An antibody Fv against a Thermoplasmatales nucleotidyl transferase domain

The binder covers a largely helical surface of a polymerase nucleotidyl transferase domain-containing protein from unclassified Thermoplasmatales. One helix presents a tryptophan, a lysine and a glutamate in succession, and nearby lie a basic N-terminal helix and a loop and strand bearing acidic side chains. All structures and binding effects described here are computed, and none has been measured.

Target sequence: MELIVKRAIRRKWVFENLQDHLRNIKAVALKLDESAKVFIFGSVAKSGYLLSSDIDILIVTDIAPEVVISSLWKEGFSDPFEFHVRNKQFAELYRKEYGLTEV

Starting Fv: VH: EVQLQQSGAEIVRSGASVKLSCAASGFDLTDYLIHWVKQRPEQGLEWIGWIRDRRSLTAYAPKFQGKATMTADTSSNTAYLQLSRLTSEDTAVYFCNGIMYEEGGIFFDYWGQGTTLTVSS VL: DVLMTQTPLSLPVSLGDQASISCRSSQSLLSSNGNTYLEWYLQKPGQSPKLLIYKVSNRFSGVPDRFSGSGSGTDFTLKISRVEAEDLGVYYCFQDSYLPATFGGGTKLEIK

Predicted complex (target, then binder):
């Protein structure tokens, strides 16, 4: 099976089971930092998405981005997710610029 | 066919810089985690760092911070490793490794063939 | 940094023997999410490394079932139930539970 076809099958499965994936992403974040907050934003949050769309996730924490994101990748939360890891101060720029929906 | 093709051997003078490449075919580099690994003659493997292209997110081993710079170019589907202020300690084979995870495991693991760098005085 | 210590450095065997390679970490590799990101790689002469085992005990796709990994915490073992000629080379353990990721020093599997 070509990698392009496997990617499309995976994306369809993720989008069809999005709420379960979001719950599991939040669980990983909370194990790293019990005070973390997790949000979805962008086209997927507004129901204006395509199967080619990224799923934008904001994780608000003081834990270093490379630690948080690599932990999520290793648990299988890679494509189609796009992770943004920010502290509270920087996260306010996202709130001003995007509509955030808490997970 | 899935492949990571690395650039050819380099001989570079001490004090100079070099940029090594790792070109992906058969898959989109932006969806994968790219590790860089160093192997000095008759020595073991040494982790340099990883890069995920989408936001140029990187992690480096402390000894390579300031020495190595990892970048990627989506238009050419190629990852790069730049090494600066070369010394004889930088003489080694450099590997790139592409990984993709799935729930519960590793879905994809491919290695380039390695690039031999020789630093001359 | 997590120090990974492999023993033995060299392991001479006869074909068909069982081989056992040890990897010890300077701290527990159990991460906060409950997983242990300990991998085993084989580098055959003149080749790039290849993944054998991930998460301590899971064989990567295409790896023969004569390879098995075990362990927890700080102590890990790779076993080869019956060594074949294609298994010769240098074995590395690798941890990615903590940044920076680190390799063990390697164990050379060679014929007596």
């Amino acid at each position: 099976m070509e990698l392009i076809v496997k990617r499309a099958i995976r994306r369809k499965w993720v989008f069809e089971n999005l709420q379960d994936h979001l719950r599991n992403i939040k669980a990983v974040a909370l194990k790293l930092d019990e005070s973390a907050k997790v949000f979805i934003f962008g086209s997927v949050a507004k129901s204006g998405y395509l199967l080619s769309s990224d799923i934008d996730i904001l994780i608000v924490t003081d834990i270093a981005p490379e630690v948080v994101i690599s932990s999520l990748w290793k648990e299988g939360f890679s494509d189609p997710f796009e992770f943004h890891v920010r502290n509270k101060q920087f996260a306010e720029l996202y709130r001003k610029e995007y509509g955030l929906t808490e997970v | 066919e899935v492949q990571l093709q690395q650039s050819g051997a380099e001989i570079v003078r001490s004090g100079a810089s070099v940029k090594l490449s790792c070109a992906a075919s058969g898959f989109d580099l932006t969806d994968y985690l790219i590790h860089w690994v160093k192997q000095r003659p008759e020595q073991g493997l040494e982790w340099i760092g990883w890069i995920r292209d989408r936001r140029s997110l990187t992690a480096y081993a402390p000894k390579f911070q300031g020495k190595a710079t990892m970048t990627a170019d989506t238009s050419s589907n190629t990852a790069y490793l730049q090494l600066s202020r070369l010394t004889s300690e930088d003489t080694a084979v450099y590997f790139c490794n592409g990984i993709m995870y799935e729930e519960g495991g590793i879905f994809f693991d491919y290695w380039g063939q390695g690039t031999t760098l020789t630093v001359s005085s | 940094d997590v120090l990974m210590t492999q023993t033995p450095l060299s392991l001479p065997v006869s074909l068909g023997d069982q081989a056992s390679i040890s990897c010890r970490s300077s701290q527990s590799l159990l991460s906060s999410n409950g997983n242990t990101y300990l991998e085993w790689y084989l580098q055959k002469p003149g080749q790039s490394p290849k993944l054998l085992i991930y998460k301590v005990s899971n064989r990567f796709s295409g790896v023969p079932d004569r390879f098995s990994g075990s362990g927890s915490g700080t102590d890990f073992t790779l076993k080869i139930s019956r060594v074949e000629a294609e298994d010769l080379g240098v074995y590395y353990c690798f941890q990615d539970s903590y940044l920076p990721a680190t390799f063990g020093g390697g164990t050379k599997l060679e014929i007596k």

Binder residues carry HC or LC for the heavy or light chain, and residues without a prefix belong to the target. Numbering runs sequentially along each chain. At the start, the heavy-chain loops gather around W73 and reach out to L3, R7 and E82, while the light chain meets E66, K74 and E75. Each step is made on, and compared with, the best design so far, called the reference.

1. The way I read the prediction, LC Y37D + LC S97D is a large loss for binding. In the reference, LC Y37 lies against K74 and hydrogen bonds to E75, while LC S97 only grazes K74. The variant cannot be placed reliably on the target. Aspartates might seem good partners for a lysine, but losing the ring and putting negative charge near E75 probably outweigh any attraction.

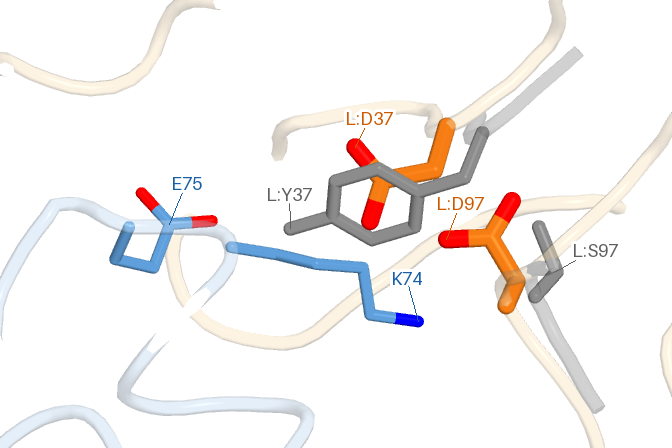
LC Y37D + LC S97D beside K74 and E75, with old side chains in gray, new ones in orange and target residues in blue. Here and below, any dashes link polar atoms that lie close in one sampled model; some don't hold up in repeat predictions, and the text doesn't count them.

2. The predicted effect of HC R54M + LC Y37N is that binding gets much weaker. HC R54 forms salt bridges with D54, D79 and E82, despite the nearby positive charges of R7 and R11. Methionine cannot pair with that acidic cluster, and asparagine is probably too short to replace the tyrosine at K74 and E75. No convincing complex emerges, and either substitution could be responsible.

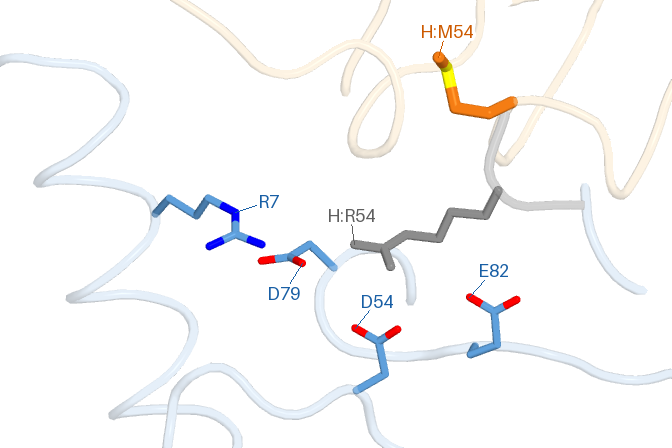
HC R54M overlaid on the reference pose, with target R7, D54, D79 and E82.

3. As a result of HC E102S + LC D96L, predicted affinity decreases sharply. HC E102 only skims the target, but LC D96 holds K74 through a salt bridge and a backbone hydrogen bond. The variant's binding mode is uncertain, so I can only infer that removing the lysine's charge partner is the more damaging change.

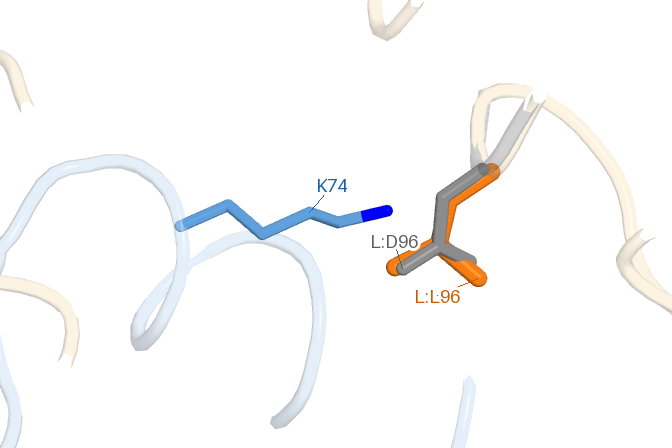
LC D96L overlaid on the reference pose, with target K74.

4. With HC L57F + LC N33V, the binder is expected to bind more tightly. HC F57 keeps the leucine's contacts with I69 and W73 while offering a broader face. LC N33 hardly reached K31, S71 and E75, whereas valine settles against K31 and L32, a sensible match for a leucine and the aliphatic stem of a lysine. Better nonpolar packing at either site could explain the gain, and both substitutions enter the reference.

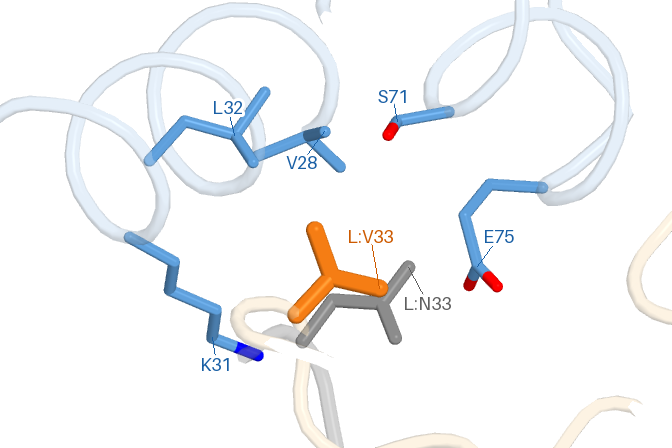
LC N33V among target V28, K31, L32, S71 and E75.

5. For HC E102L + HC E103Y, the predicted outcome is a loss of affinity. Locally the fit looks reasonable: the leucine picks up R10, and the tyrosine rests on W13 as the glutamate did. HC D28 also gains a salt bridge to R7, but HC V2 leaves L3, and HC F107 leaves L3 and K6. The glutamates may help position their loop beside this basic helix, and both stay.

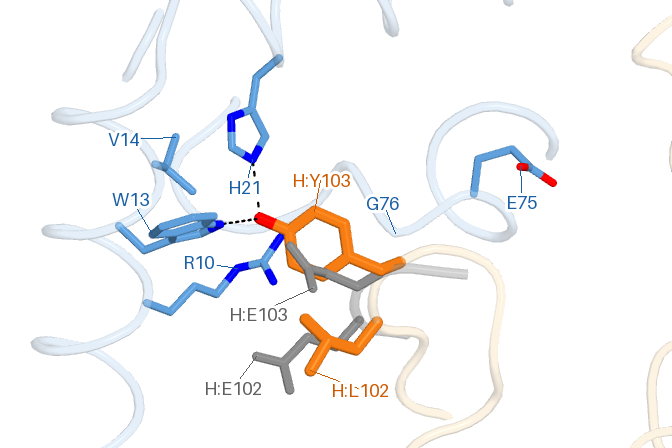
HC E102L + HC E103Y with target R10, W13, V14, H21, E75 and G76.

6. As I see it, HC F107Q + LC D96W is a predicted loss for binding. The glutamine gives up the phenylalanine's packing on L3 and K6 and finds no lasting partner. LC W96 still lies against K74 and keeps the backbone hydrogen bond, but the salt bridge is gone. Contacts also shift elsewhere, with HC Y101 leaving W73 and gaining a backbone hydrogen bond to S78. Either substitution could carry the cost.

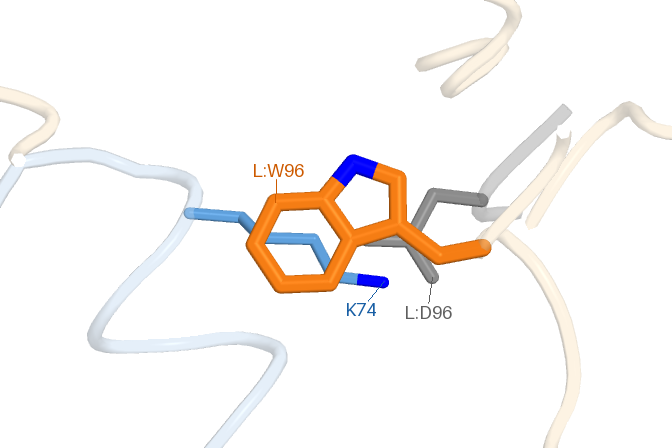
LC D96W beside target K74.

7. The expected effect of HC D31Q + LC S32D is that binding gets neither appreciably stronger nor weaker. HC D31 has a salt bridge to R7 but also sits near the negative charge of D79. Glutamine drops both the attraction and the repulsion and rests against D79, plausibly an even trade. LC position 32 stays at the fringe of K31 and L32. The reference is unchanged.

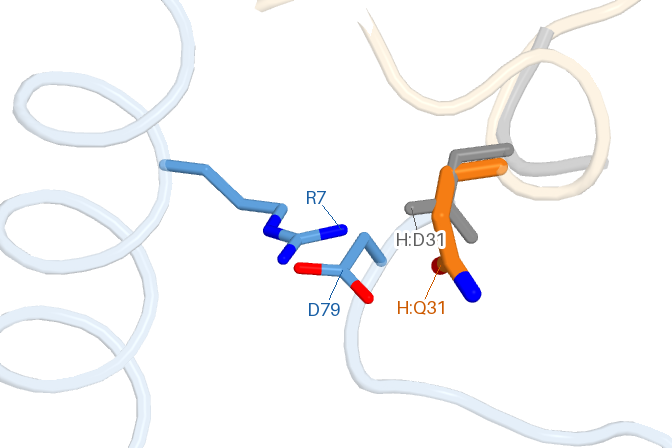
HC D31Q with target R7 and D79.

8. As a result of HC D31Y + HC R52P, computed affinity decreases. The tyrosine exchanges the R7 salt bridge for packing against R7 and D79. Proline still touches W73, as the arginine did, and HC F57 gains P65, but HC W50 loses its contact with W73. I suspect that proline's constrained backbone reshapes the loop, although the tyrosine may contribute.

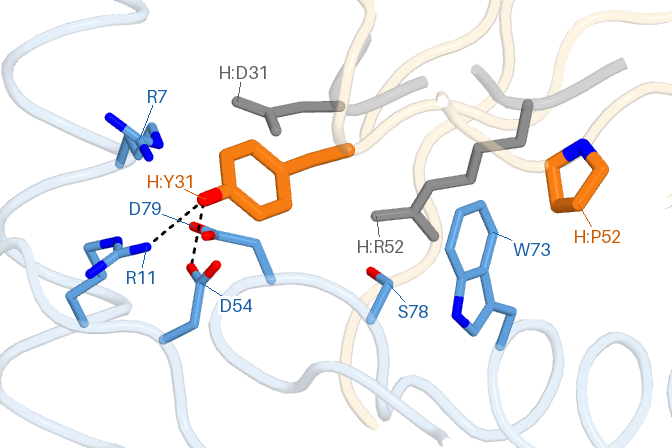
HC D31Y + HC R52P with target R7, R11, D54, W73, S78 and D79.

9. With HC W50G + LC V33A, the binder is expected to bind far less tightly. HC W50 spans E66, S70 and W73 along the helix, and glycine removes that entire side chain. Alanine also trims the valine that meets K31 and L32. There is no dependable pose to inspect, but the missing indole seems the larger loss.

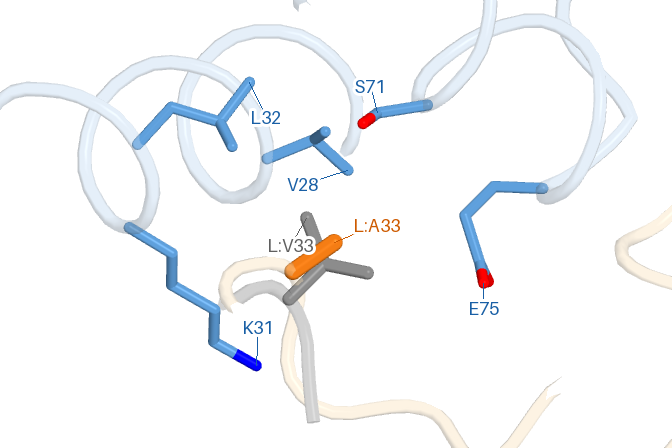
LC V33A among target V28, K31, L32, S71 and E75.

10. For HC Y101G + LC L99I, the prediction is a loss of affinity. HC Y101 covers W73 and K74, whereas glycine merely brushes W73 and G76. The isoleucine keeps E66 and adds V67, and HC R52 gains a salt bridge to E82, but HC W50 again comes off W73. Added contacts nearby apparently do not make up for uncovering this tryptophan.

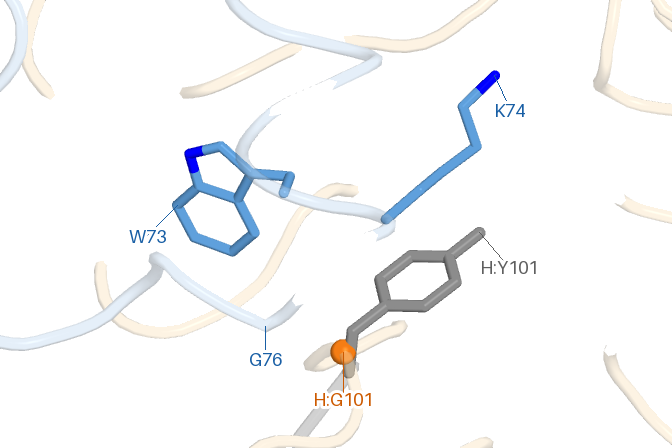
HC Y101G with target W73, K74 and G76.

11. The way I read it, HC R52S + LC S97Y is a large predicted loss for binding. Serine probably lacks the reach that lets HC R52 lie against W73, and tyrosine adds considerable bulk where LC S97 only just met K74. A gap at one site or crowding at the other would be plausible, but without a trustworthy model of the complex I cannot choose between them.

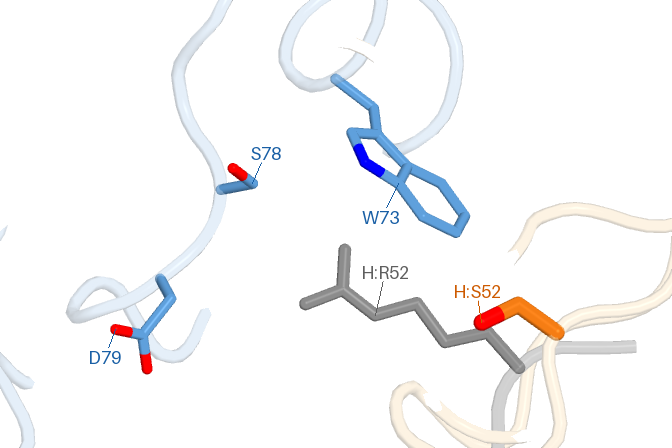
HC R52S with target W73, S78 and D79.

12. The modelled effect of HC R52M + LC N35Q is that binding gets weaker. Methionine keeps W73 and adds I69 and S70, yet HC L33 and HC W50 both lose W73. The longer glutamine touches E75 without the hydrogen bond that LC N35 made, and LC V33 slips off K31. One side chain's new packing may therefore come at its neighbours' expense, though the lost hydrogen bond could matter as much.

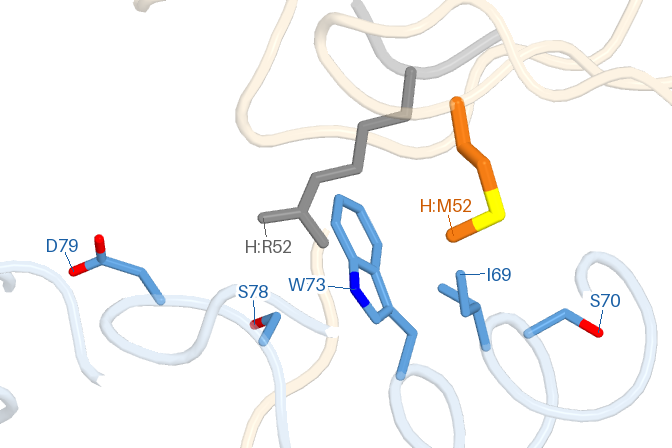
HC R52M with target I69, S70, W73, S78 and D79.

13. As a result of HC Y32K + LC S32A, predicted affinity falls steeply. Both original residues are marginal to the interface, HC Y32 at L3 and LC S32 at K31 and L32, and the variant has no well-defined placement. The contacts do not explain this result. The tyrosine might support its own loop, or lysine might be unwelcome near the basic helix.

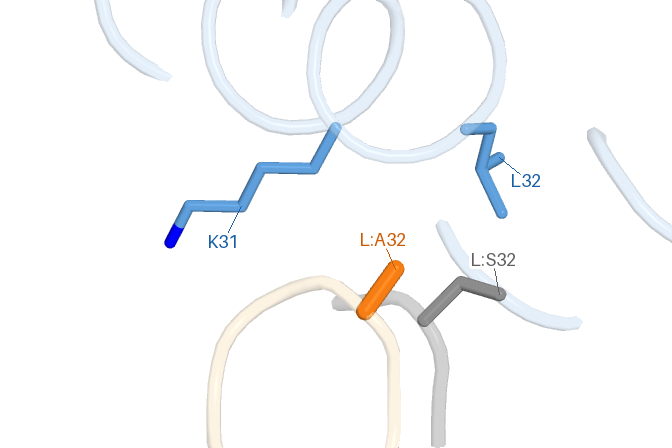
LC S32A overlaid on the reference pose, with target K31 and L32.

14. With HC L33V + HC F107Y, the binder is expected to bind more tightly. The smaller valine retains the contact with W73, and the tyrosine stays on K6 while giving up L3. Nothing in these contacts clearly accounts for the gain, although a more polar ring may suit the lysine's surroundings and valine may fit more easily beside W73. Both substitutions are carried into the reference.

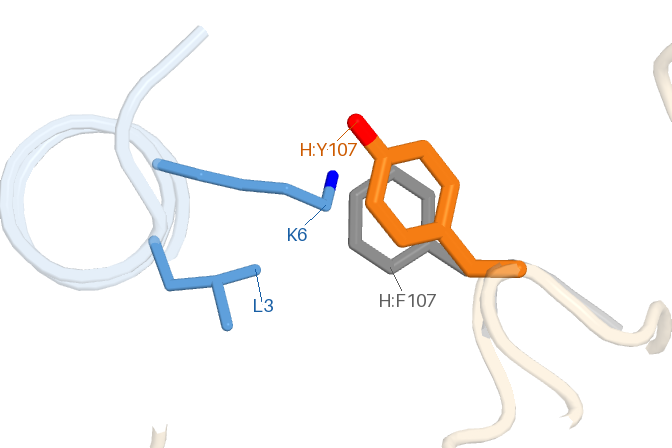
HC F107Y with target L3 and K6.

15. For HC A59Y + LC D96M, the predicted outcome is lower affinity. The tyrosine contacts E66, as alanine already did. Methionine lies along K74 and preserves the backbone hydrogen bond, but cannot form the salt bridge, and a new one between LC K55 and E75 apparently does not compensate. Leucine, tryptophan and methionine at LC position 96 have all accompanied losses, which suggests that the charge matters, though none was tested alone.

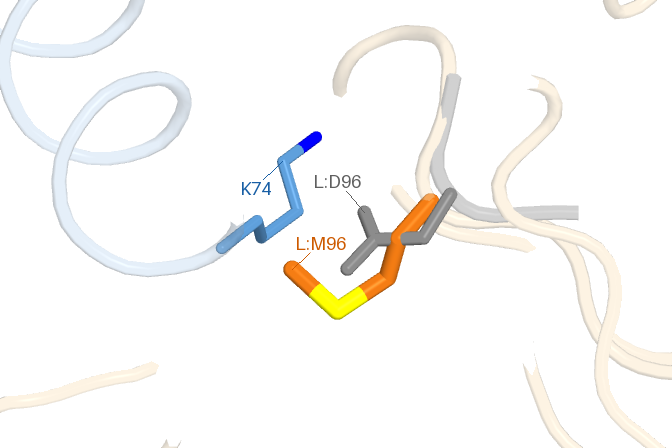
LC D96M beside target K74.

16. To my eye, HC M100K + LC V33L is a loss for predicted binding. The leucine keeps the valine's current contacts with K31, L32 and E75 and extends to V28 and S71. HC M100 had no consistent target partner, but lysine there brings a positive charge close to R10. Repulsion is the simplest explanation, although I cannot exclude that the leucine is too bulky. Neither is kept.

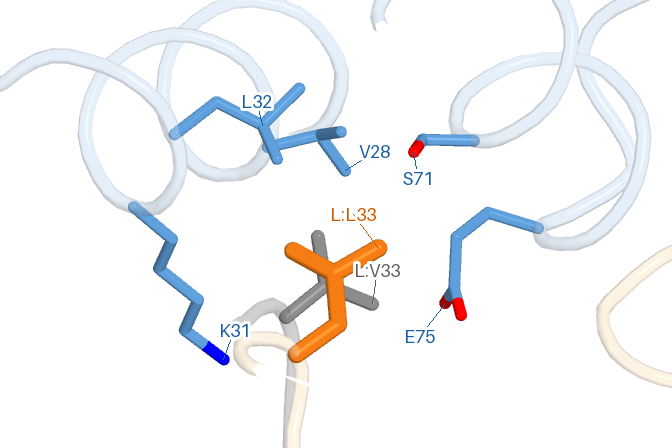
LC V33L among target V28, K31, L32, S71 and E75.

17. The predicted effect of HC R52W + HC Y101W is that binding gets stronger. Where the arginine met only W73, HC W52 covers I69, W73 and S78, and HC W101 keeps the tyrosine's hold on W73 and K74. HC W50 stays on W73 and adds I69, HC M100 reaches S78, and HC R54 hydrogen bonds to the F81 backbone. Some contacts go, including HC F57 on W73 and HC F27 on L3. The broad indoles probably fill the space around the helix better, and the pair is kept.

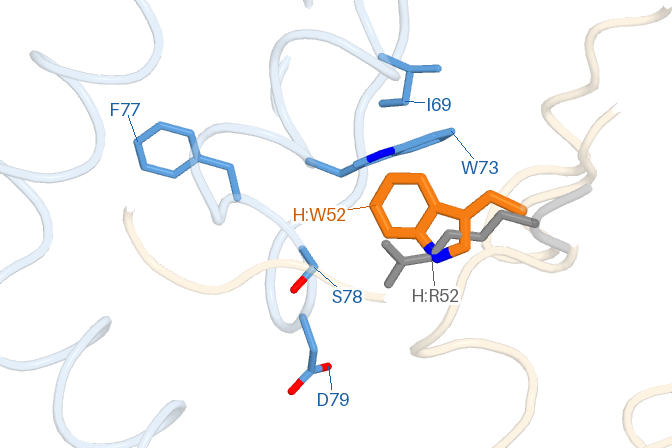
HC R52W with target I69, W73, F77, S78 and D79.

The best design overall carries HC L33V + HC R52W + HC L57F + HC Y101W + HC F107Y + LC N33V. It is predicted to bind far better than the starting Fv, and its interface is modelled with confidence.

Final Fv: VH: EVQLQQSGAEIVRSGASVKLSCAASGFDLTDYVIHWVKQRPEQGLEWIGWIWDRRSFTAYAPKFQGKATMTADTSSNTAYLQLSRLTSEDTAVYFCNGIMWEEGGIYFDYWGQGTTLTVSS VL: DVLMTQTPLSLPVSLGDQASISCRSSQSLLSSVGNTYLEWYLQKPGQSPKLLIYKVSNRFSGVPDRFSGSGSGTDFTLKISRVEAEDLGVYYCFQDSYLPATFGGGTKLEIK

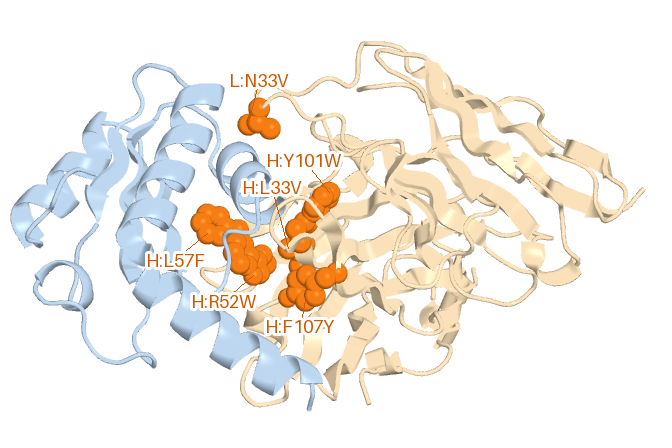
The whole final complex, with the target in pale blue, the binder in pale orange and side chains that differ from the start as orange spheres.

On this target, the predictions favor broad aromatic coverage of the helix from P65 to K74, centred on W73. Tryptophans at HC positions 50, 52 and 101 provide it, supported by a compact HC V33 and by HC F57 against P65, I69 and V85. At the edges, the favored design places a modest nonpolar side chain, LC V33, on K31 and L32, and aromatic HC Y107 and HC F108 on K6 and L3.

Around that core, the predictions favor matched polar partners: LC D96 for K74, LC N35 and LC Y37 as hydrogen-bond donors to E75, HC R54 for the acidic cluster of D54, D79 and E82, and HC E102 and HC E103 beside the basic helix. They disfavor stripping side chains from around W73, pulling HC W50 off it, trading the K74 salt bridge for packing alone, and introducing lysine at HC position 32 or 100. Because the substitutions came in pairs, each preference at a single position remains an inference.